# Shaping an antibody Fv against a DUF6894 domain

The surface covered by the binder ran from a set of strands, across a loop bearing arginines, to the side of a helix, mixing charged groups with nonpolar patches. It belonged to a DUF6894 domain-containing protein from Methylobacteriaceae. All structures and binding changes described here were computed, and none was measured in a laboratory.

Target sequence: MQRFYFNLRTPQGRQVDRMGRHLRSAEEAFLEAYRAAPLLAMEVVSQGGDLNHYTFEVMNEAGQLVWDLSFHEALERIFRLRRPDSPALG

Starting Fv: VH: EVQLVQSGAEVKKPGESLKISCQAFGYTFTDHYLEWIRQMPGQGLEWIGLIDPKDSEPNYNENFKGQATLSADKSSSTAYLQWSSLKASDTAMYFCARFDNGPDSEPDLQYWGQGTMVTVSS VL: DVVMTQTPLSLPVTPGEPASISCTSGQSSPLSSFFRSFHWYLQKPGQSPKLLIYKISNRASGVPDRFSGSGSGTDFTLKISRVEAEDVGVYFCSQEYLVNLTFGQGTKLEIK

A model of the two together, with the target as the first chain:
Amino acid sequence: MQRFYFNLRTPQGRQVDRMGRHLRSAEEAFLEAYRAAPLLAMEVVSQGGDLNHYTFEVMNEAGQLVWDLSFHEALERIFRLRRPDSPALG
Amino acid sequence: EVQLVQSGAEVKKPGESLKISCQAFGYTFTDHYLEWIRQMPGQGLEWIGLIDPKDSEPNYNENFKGQATLSADKSSSTAYLQWSSLKASDTAMYFCARFDNGPDSEPDLQYWGQGTMVTVSS
Amino acid sequence: DVVMTQTPLSLPVTPGEPASISCTSGQSSPLSSFFRSFHWYLQKPGQSPKLLIYKISNRASGVPDRFSGSGSGTDFTLKISRVEAEDVGVYFCSQEYLVNLTFGQGTKLEIK
């Protein structure tokens, strides 16, 4: 068990996570961020924000970045969105 | 033990600037955020912001952006709160604090400075 | 901005009797509770605030077991089972959401 911090990169800069979460592994920390990101992204959009500038920066206890996860990527995986300009479709 | 020692009381006039300090003892200064919180006389607490002394990156309460500036000096283990162009409504006790989250089975800990009274009057 | 509303604002109590303070967060129903937590503080006369209850129901170090916290959603309660003279002071609730902290107005507990 170790503590991971889920800092948030935004257009206004880094928002730090004081609390962190006590988790078993970096992989578990990724899953926590993956579960949280879509809900937070919906809150951002509802307030008129731009998801392209929102990213989780997951840090370990030593302050080292272990994962980053963009909100756009998290939503894309959940909704399985495909852009109209996909190379497969021309 | 962990201790936060703040600079002494200040009396200011409207329009003057403020710089108060919070010196950390008993721990590695760059390993913990430092918080700033104020309390107007007879009123509640307002969070001003925090600073990460490791890289001097602050986070501010949106209500105080443009007025408050947070900084840290690693060599003296001291954090600073600056306030430009004080108003009478900025009269308050200003606290620095360190908030620690404990492991799941241990309590969270907090360390508060003694407070710095700032009085702004014409 | 989030508004934290405490009731009552003034609480005179006879020693040995129970006391209860309520706190309501104006930030209803965030889609994610991932970054949200609630705390209680006590500020005794002439002192800095001190953490009393963290993360809704956990007592901070050195806090007697007569203090308990509970709540869910946006409504939170601090209870003191038997008030003692040393409990005099101002009690604040707070919400932590991401980096932001917001405090209630305070409840002044006095011995009558």

Residues are numbered sequentially along each chain, not by an antibody numbering scheme. Binder residues are labelled heavy or light, and all others belong to the target. Each candidate was compared with the working design, the best one up to that point.

## 1. Light L98→Y and light V99→K

This pair in CDR-L3 brought a large predicted loss. Light L98 had only grazed the target, while light V99 had rested against Q15 and hydrogen-bonded to R18 through its backbone. The candidate could not be placed reliably. Lysine near an arginine may have been unfavorable, but its effect was not separated from the tyrosine's.

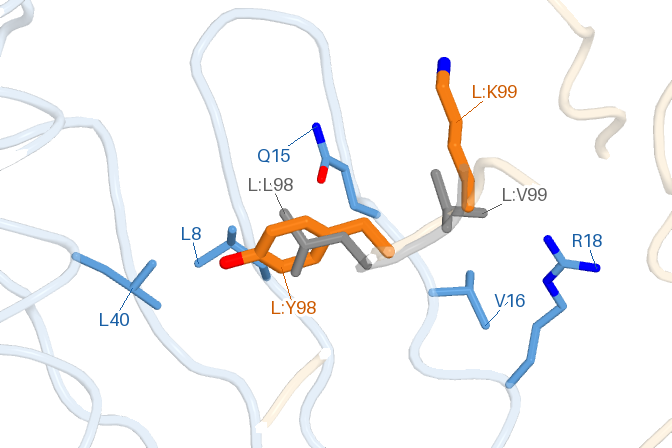
Light L98→Y and V99→K near target L8, Q15, V16 and R18, with old side chains gray, new ones orange and target residues blue. Dashes in these pictures mark polar contacts in a single prediction; only those that persist from model to model count as bonds in the text.

## 2. Heavy D55→N

The candidate ranked about level with the working design and was not kept. In CDR-H2, heavy D55 had formed a salt bridge with target R14, whereas the neutral asparagine found no lasting partner. Neighboring salt bridges also disappeared, while CDR-H3 gained contacts that may have compensated.

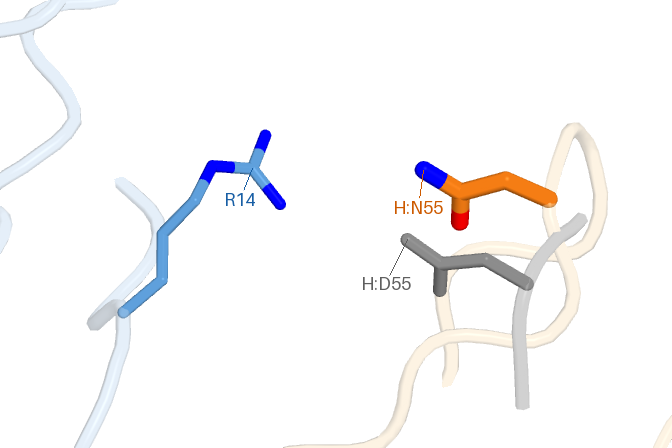
Heavy D55→N beside target R14.

## 3. Heavy F99→S

Predicted binding was essentially unchanged, and the working design stayed. Both phenylalanine and serine at this CDR-H3 position merely brushed target R18, so the ring apparently contributed little in this pose.

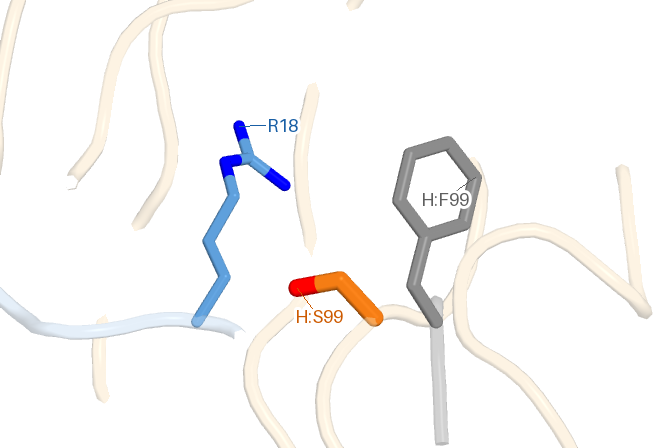
Heavy F99→S beside target R18.

## 4. Light P30→L and light F35→Y

These CDR-L1 substitutions gave neither a predicted gain nor a loss, and were set aside. Leucine lay against target E43, which proline had hardly reached. Light F35 had nestled among F6, L40 and F56; tyrosine traded L40 for D17 and hydrogen-bonded to the F6 backbone. Salt bridges from heavy D52 and D55 to R14 were lost, perhaps offsetting the new contacts.

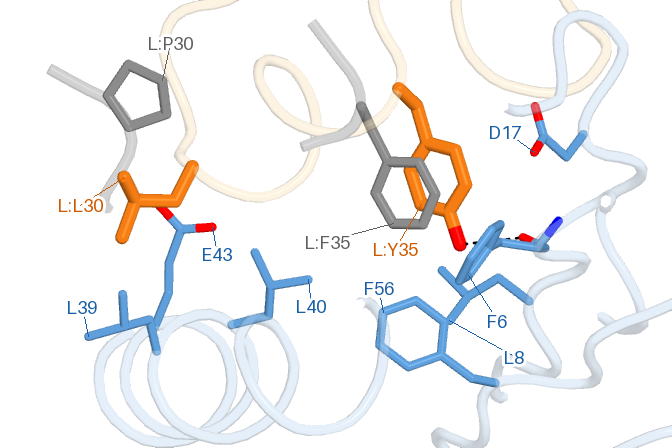
Light F35→Y and P30→L among target F6, D17, L40, E43 and F56.

## 5. Heavy L50→Y and light R36→S

The combination ranked far worse. Heavy L50 in CDR-H2 had leaned against target V16 and R18, while light R36 in CDR-L1 had made no consistent contact. No dependable complex emerged. The larger tyrosine may have crowded the target loop, although removing the arginine could also have mattered.

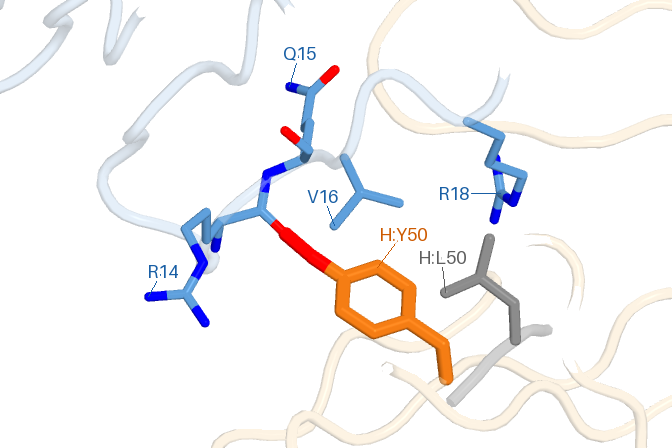
Heavy L50→Y near target R14, Q15, V16 and R18.

## 6. Light F35→L and light E96→G

This candidate was predicted to bind more weakly. Leucine only skimmed the nonpolar patch that light F35 had covered. In CDR-L3, glycine gave up the salt bridge from light E96 to target R18 and its packing against M19. Either the poorer filling or the missing negative charge could explain the result.

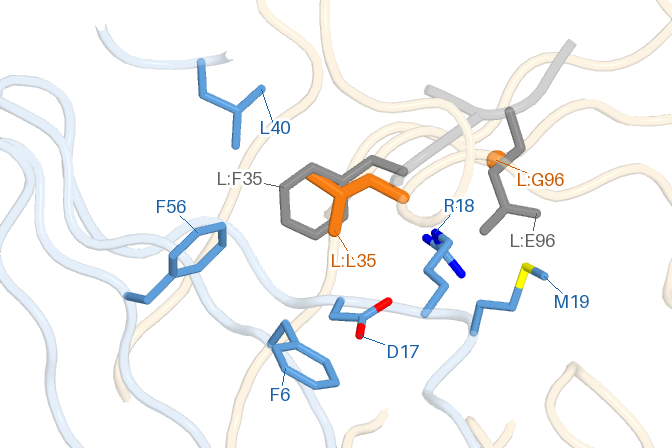
Light F35→L and E96→G near target F6, R18, M19, L40 and F56.

## 7. Heavy D104→N

Neutralizing this CDR-H3 residue was predicted to stabilize the complex, and the candidate became the working design. The aspartate had touched target H22, but the asparagine had no persistent contact. Elsewhere, heavy F99 settled against R18, heavy P107 against R3 and light F34 against F56, while some hydrogen bonds from CDR-H3 were lost. The benefit was therefore probably indirect, perhaps from a shift in the loop.

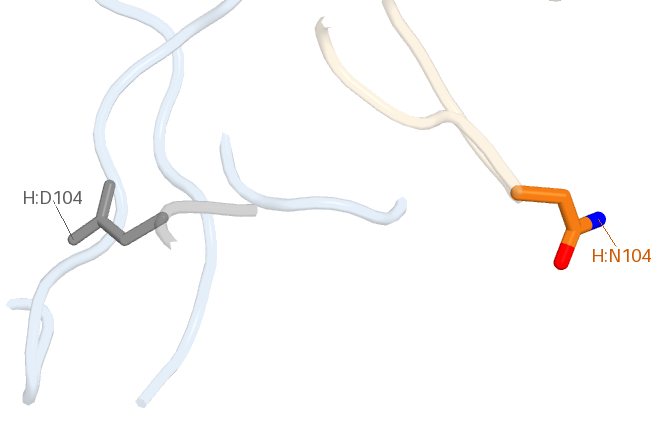
Heavy D104→N, with the old binder laid onto the new pose and no target residue close enough to be drawn.

## 8. Heavy E35→R and light L101→Y

Together these were predicted to destabilize the complex severely. Both original residues had met target R18, heavy E35 in CDR-H1 through a salt bridge and light L101 in CDR-L3 through packing. The candidate's position on the target was uncertain. Reversing the charge probably set arginine against arginine, and the tyrosine may have added crowding.

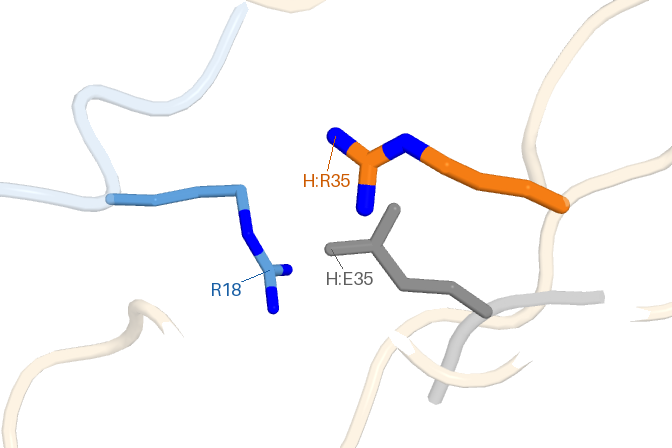
Heavy E35→R beside target R18.

## 9. Heavy F99→Q

Glutamine ranked worse. It lay against target R18, as phenylalanine now did, but light L98 lost contact with Q15. Serine had been tolerated when this position scarcely reached R18. The ring may have become more useful after heavy D104→N, since aromatic faces pair well with arginine.

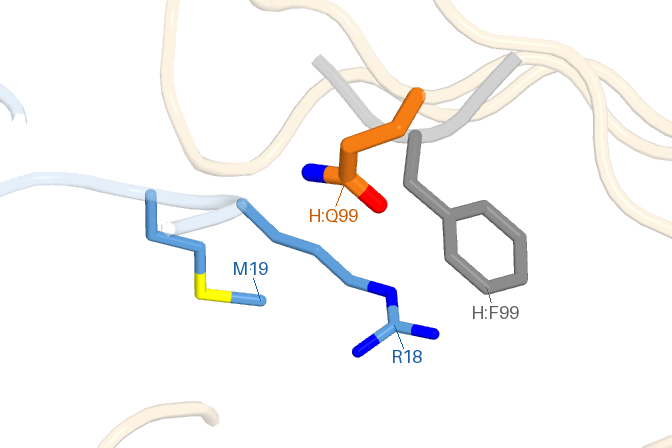
Heavy F99→Q near target R18 and M19.

## 10. Heavy Y33→R

This CDR-H1 substitution produced a predicted loss. Both side chains rested on target V16, so the contacts offered no explanation. Added positive charge near R14 and R18 was a plausible cause.

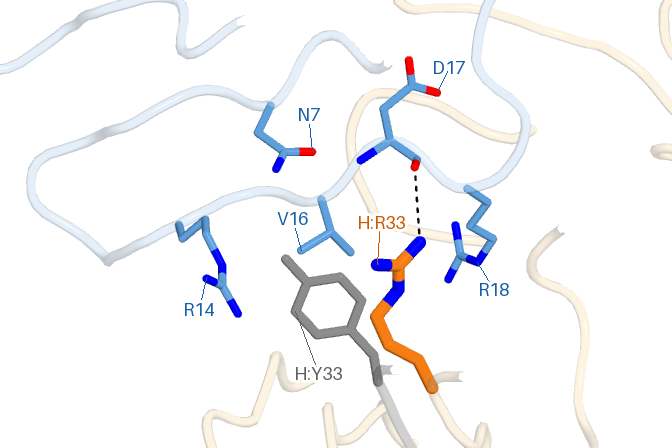
Heavy Y33→R near target R14, V16 and R18.

## 11. Heavy L50→H and light L98→R

Predicted binding was much weaker. The leucines had contacted target V16 and Q15, respectively, and their replacement left no trustworthy pose. Heavy position 50 had again received a ring, and light position 98 a positive charge near an already basic loop. Neither could be blamed alone.

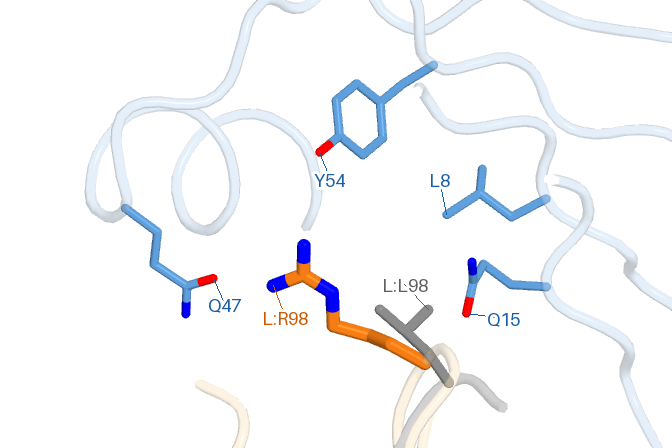
Light L98→R near target L8, Q15, Q47 and Y54, with the variant laid onto the earlier design's pose.

## 12. Heavy N59→L and heavy D100→L

The candidate ranked far below the working design. Heavy N59 in CDR-H2 had hydrogen-bonded to the target R14 backbone, whereas leucine lay along Q12, G13 and Q15. In CDR-H3, heavy D100 had been at the fringe of R18, and its replacement pressed against Y5 and R18. The added packing apparently could not make up for losing a hydrogen bond, a negative charge or both.

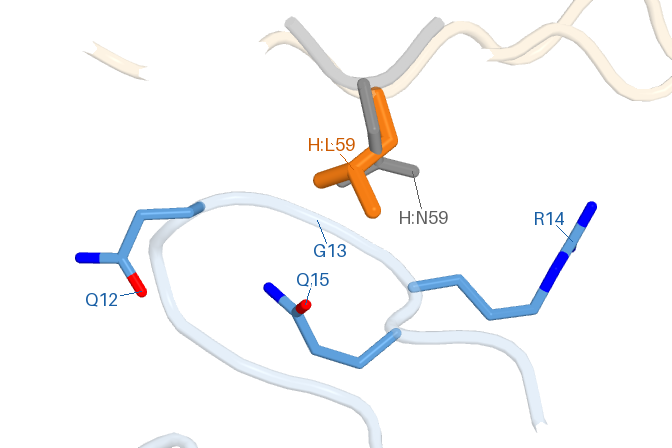
Heavy N59→L beside target Q12, G13, R14 and Q15.

## 13. Light Y97→P

Proline in CDR-L3 was predicted to weaken binding greatly. Neither residue held a stable target contact, but light F34 lost E32, light F35 exchanged L40 for F6, and heavy E57 lost its hydrogen bond to the R14 backbone. Proline restricts the main chain and lacks an amide hydrogen, so it may have distorted the loop.

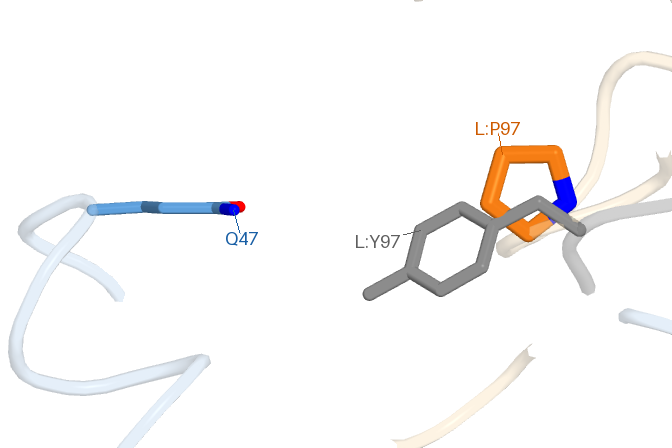
Light Y97→P near target Q47.

## 14. Heavy N101→W and light L98→Y

With these aromatic substitutions, the candidate ranked worse. In CDR-H3, tryptophan exchanged the asparagine's contact with target Y5 for R18 and M19. Tyrosine kept Q15, added L8 and hydrogen-bonded to the F6 backbone. However, the contacts with R18, R3 and F56 gained in candidate 7 vanished, suggesting that the extra bulk displaced other parts of the interface.

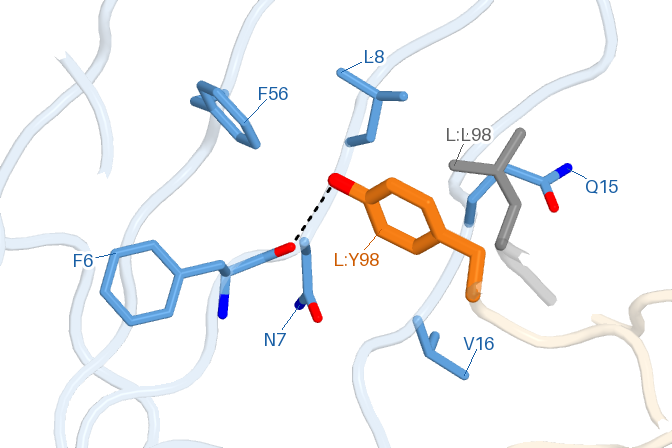
Light L98→Y among target F6, L8, Q15 and F56.

## 15. Light S32→I and light F34→Y

These CDR-L1 substitutions were predicted to destabilize the complex. Serine had sat against target L39 and L40, while isoleucine only glanced off E43. Tyrosine formed hydrogen bonds with R21 and E32 but gave up the phenylalanine's contacts with F6 and F56. The hydroxyl may have drawn the ring away from the nonpolar patch, or isoleucine may have fitted the helix poorly.

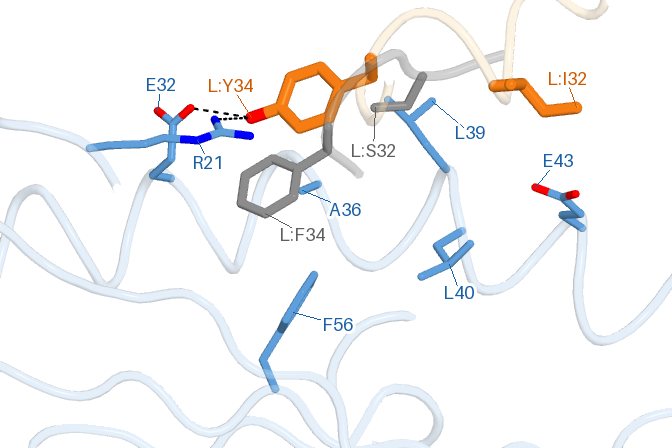
Light F34→Y and S32→I near target R21, E32, L39, L40, E43 and F56.

## 16. Light L31→N

Asparagine led to a predicted loss. Light L31 in CDR-L1 had lain against target L39 and E43, with a backbone hydrogen bond to E43. The polar replacement kept none of this, suggesting that leucine helped seat the loop on the helix.

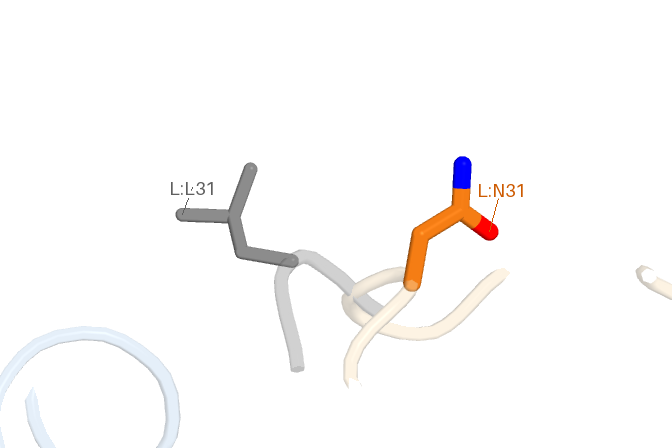
Light L31→N, with the old binder laid onto the new pose and no target residue near enough to be drawn.

## 17. Light F35→Y and light V99→S

This candidate was predicted to bind more tightly and became the working design. Light F35 had touched target L8, L40 and F56; tyrosine kept L40, lay against F6 and D17, and again hydrogen-bonded to the F6 backbone. Serine gave up valine's contact with Q15 but retained the backbone bond to R18, and bonded to the V16 backbone through both its side chain and main chain. Pairing with the target's backbone plausibly drove the gain. Neither substitution could take sole credit, and the tyrosine had been part of a neutral pair in candidate 4.

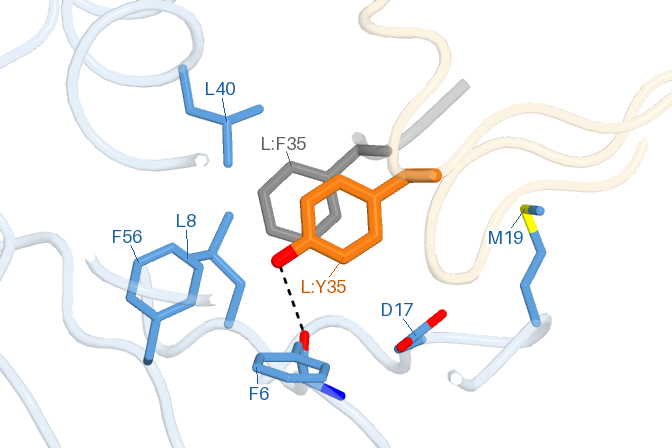
Light F35→Y near target F6, L8, D17, L40 and F56.

## The resulting design

The best design carried heavy D104→N, light F35→Y and light V99→S. It ranked far better than the starting Fv, and its interface was predicted with confidence.

Final Fv: VH: EVQLVQSGAEVKKPGESLKISCQAFGYTFTDHYLEWIRQMPGQGLEWIGLIDPKDSEPNYNENFKGQATLSADKSSSTAYLQWSSLKASDTAMYFCARFDNGPNSEPDLQYWGQGTMVTVSS VL: DVVMTQTPLSLPVTPGEPASISCTSGQSSPLSSFYRSFHWYLQKPGQSPKLLIYKISNRASGVPDRFSGSGSGTDFTLKISRVEAEDVGVYFCSQEYLSNLTFGQGTKLEIK

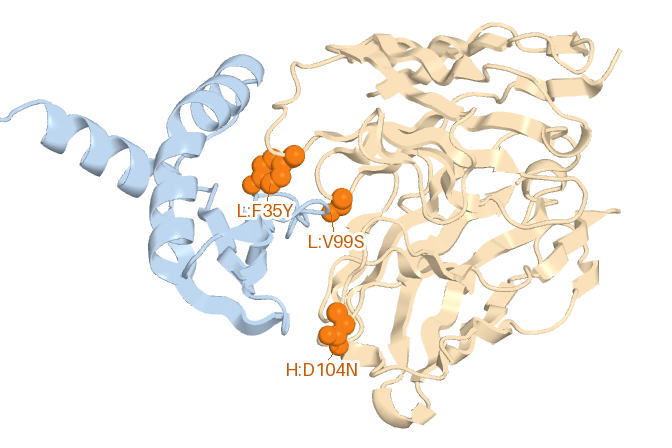
The whole final complex, with the target pale blue, the binder pale orange and side chains that differ from the start as orange spheres.

## What the predictions favored on this target

The predictions favored acidic and hydrogen-bonding partners for the target's basic surface. In the final model, heavy E35 formed a salt bridge with R18, heavy D52 with R14 and heavy E57 with R9, while light E96 lay against R18. Heavy N59 and the small, polar light S99 engaged the loop's backbone. Heavy Y33 and L50 covered V16, and light L98 covered L8 and Q15.

Between the strands and the helix, aromatic residues were favored: phenylalanine at light 34 against F6 and A36, and tyrosine at light 35 against F6 and L40. Light S32 and Y97 hydrogen-bonded to E43. Leucine was preferred to asparagine at light 31, and asparagine to aspartate at heavy 104, although neither made a lasting contact in the final model.

The predictions argued against new positive charge near the target's arginines, proline at light 97 and, on evidence from paired substitutions only, larger residues at heavy 50, heavy 101 and light 98. They favored polar groups able to reach the target's backbone over bulk that merely added contact.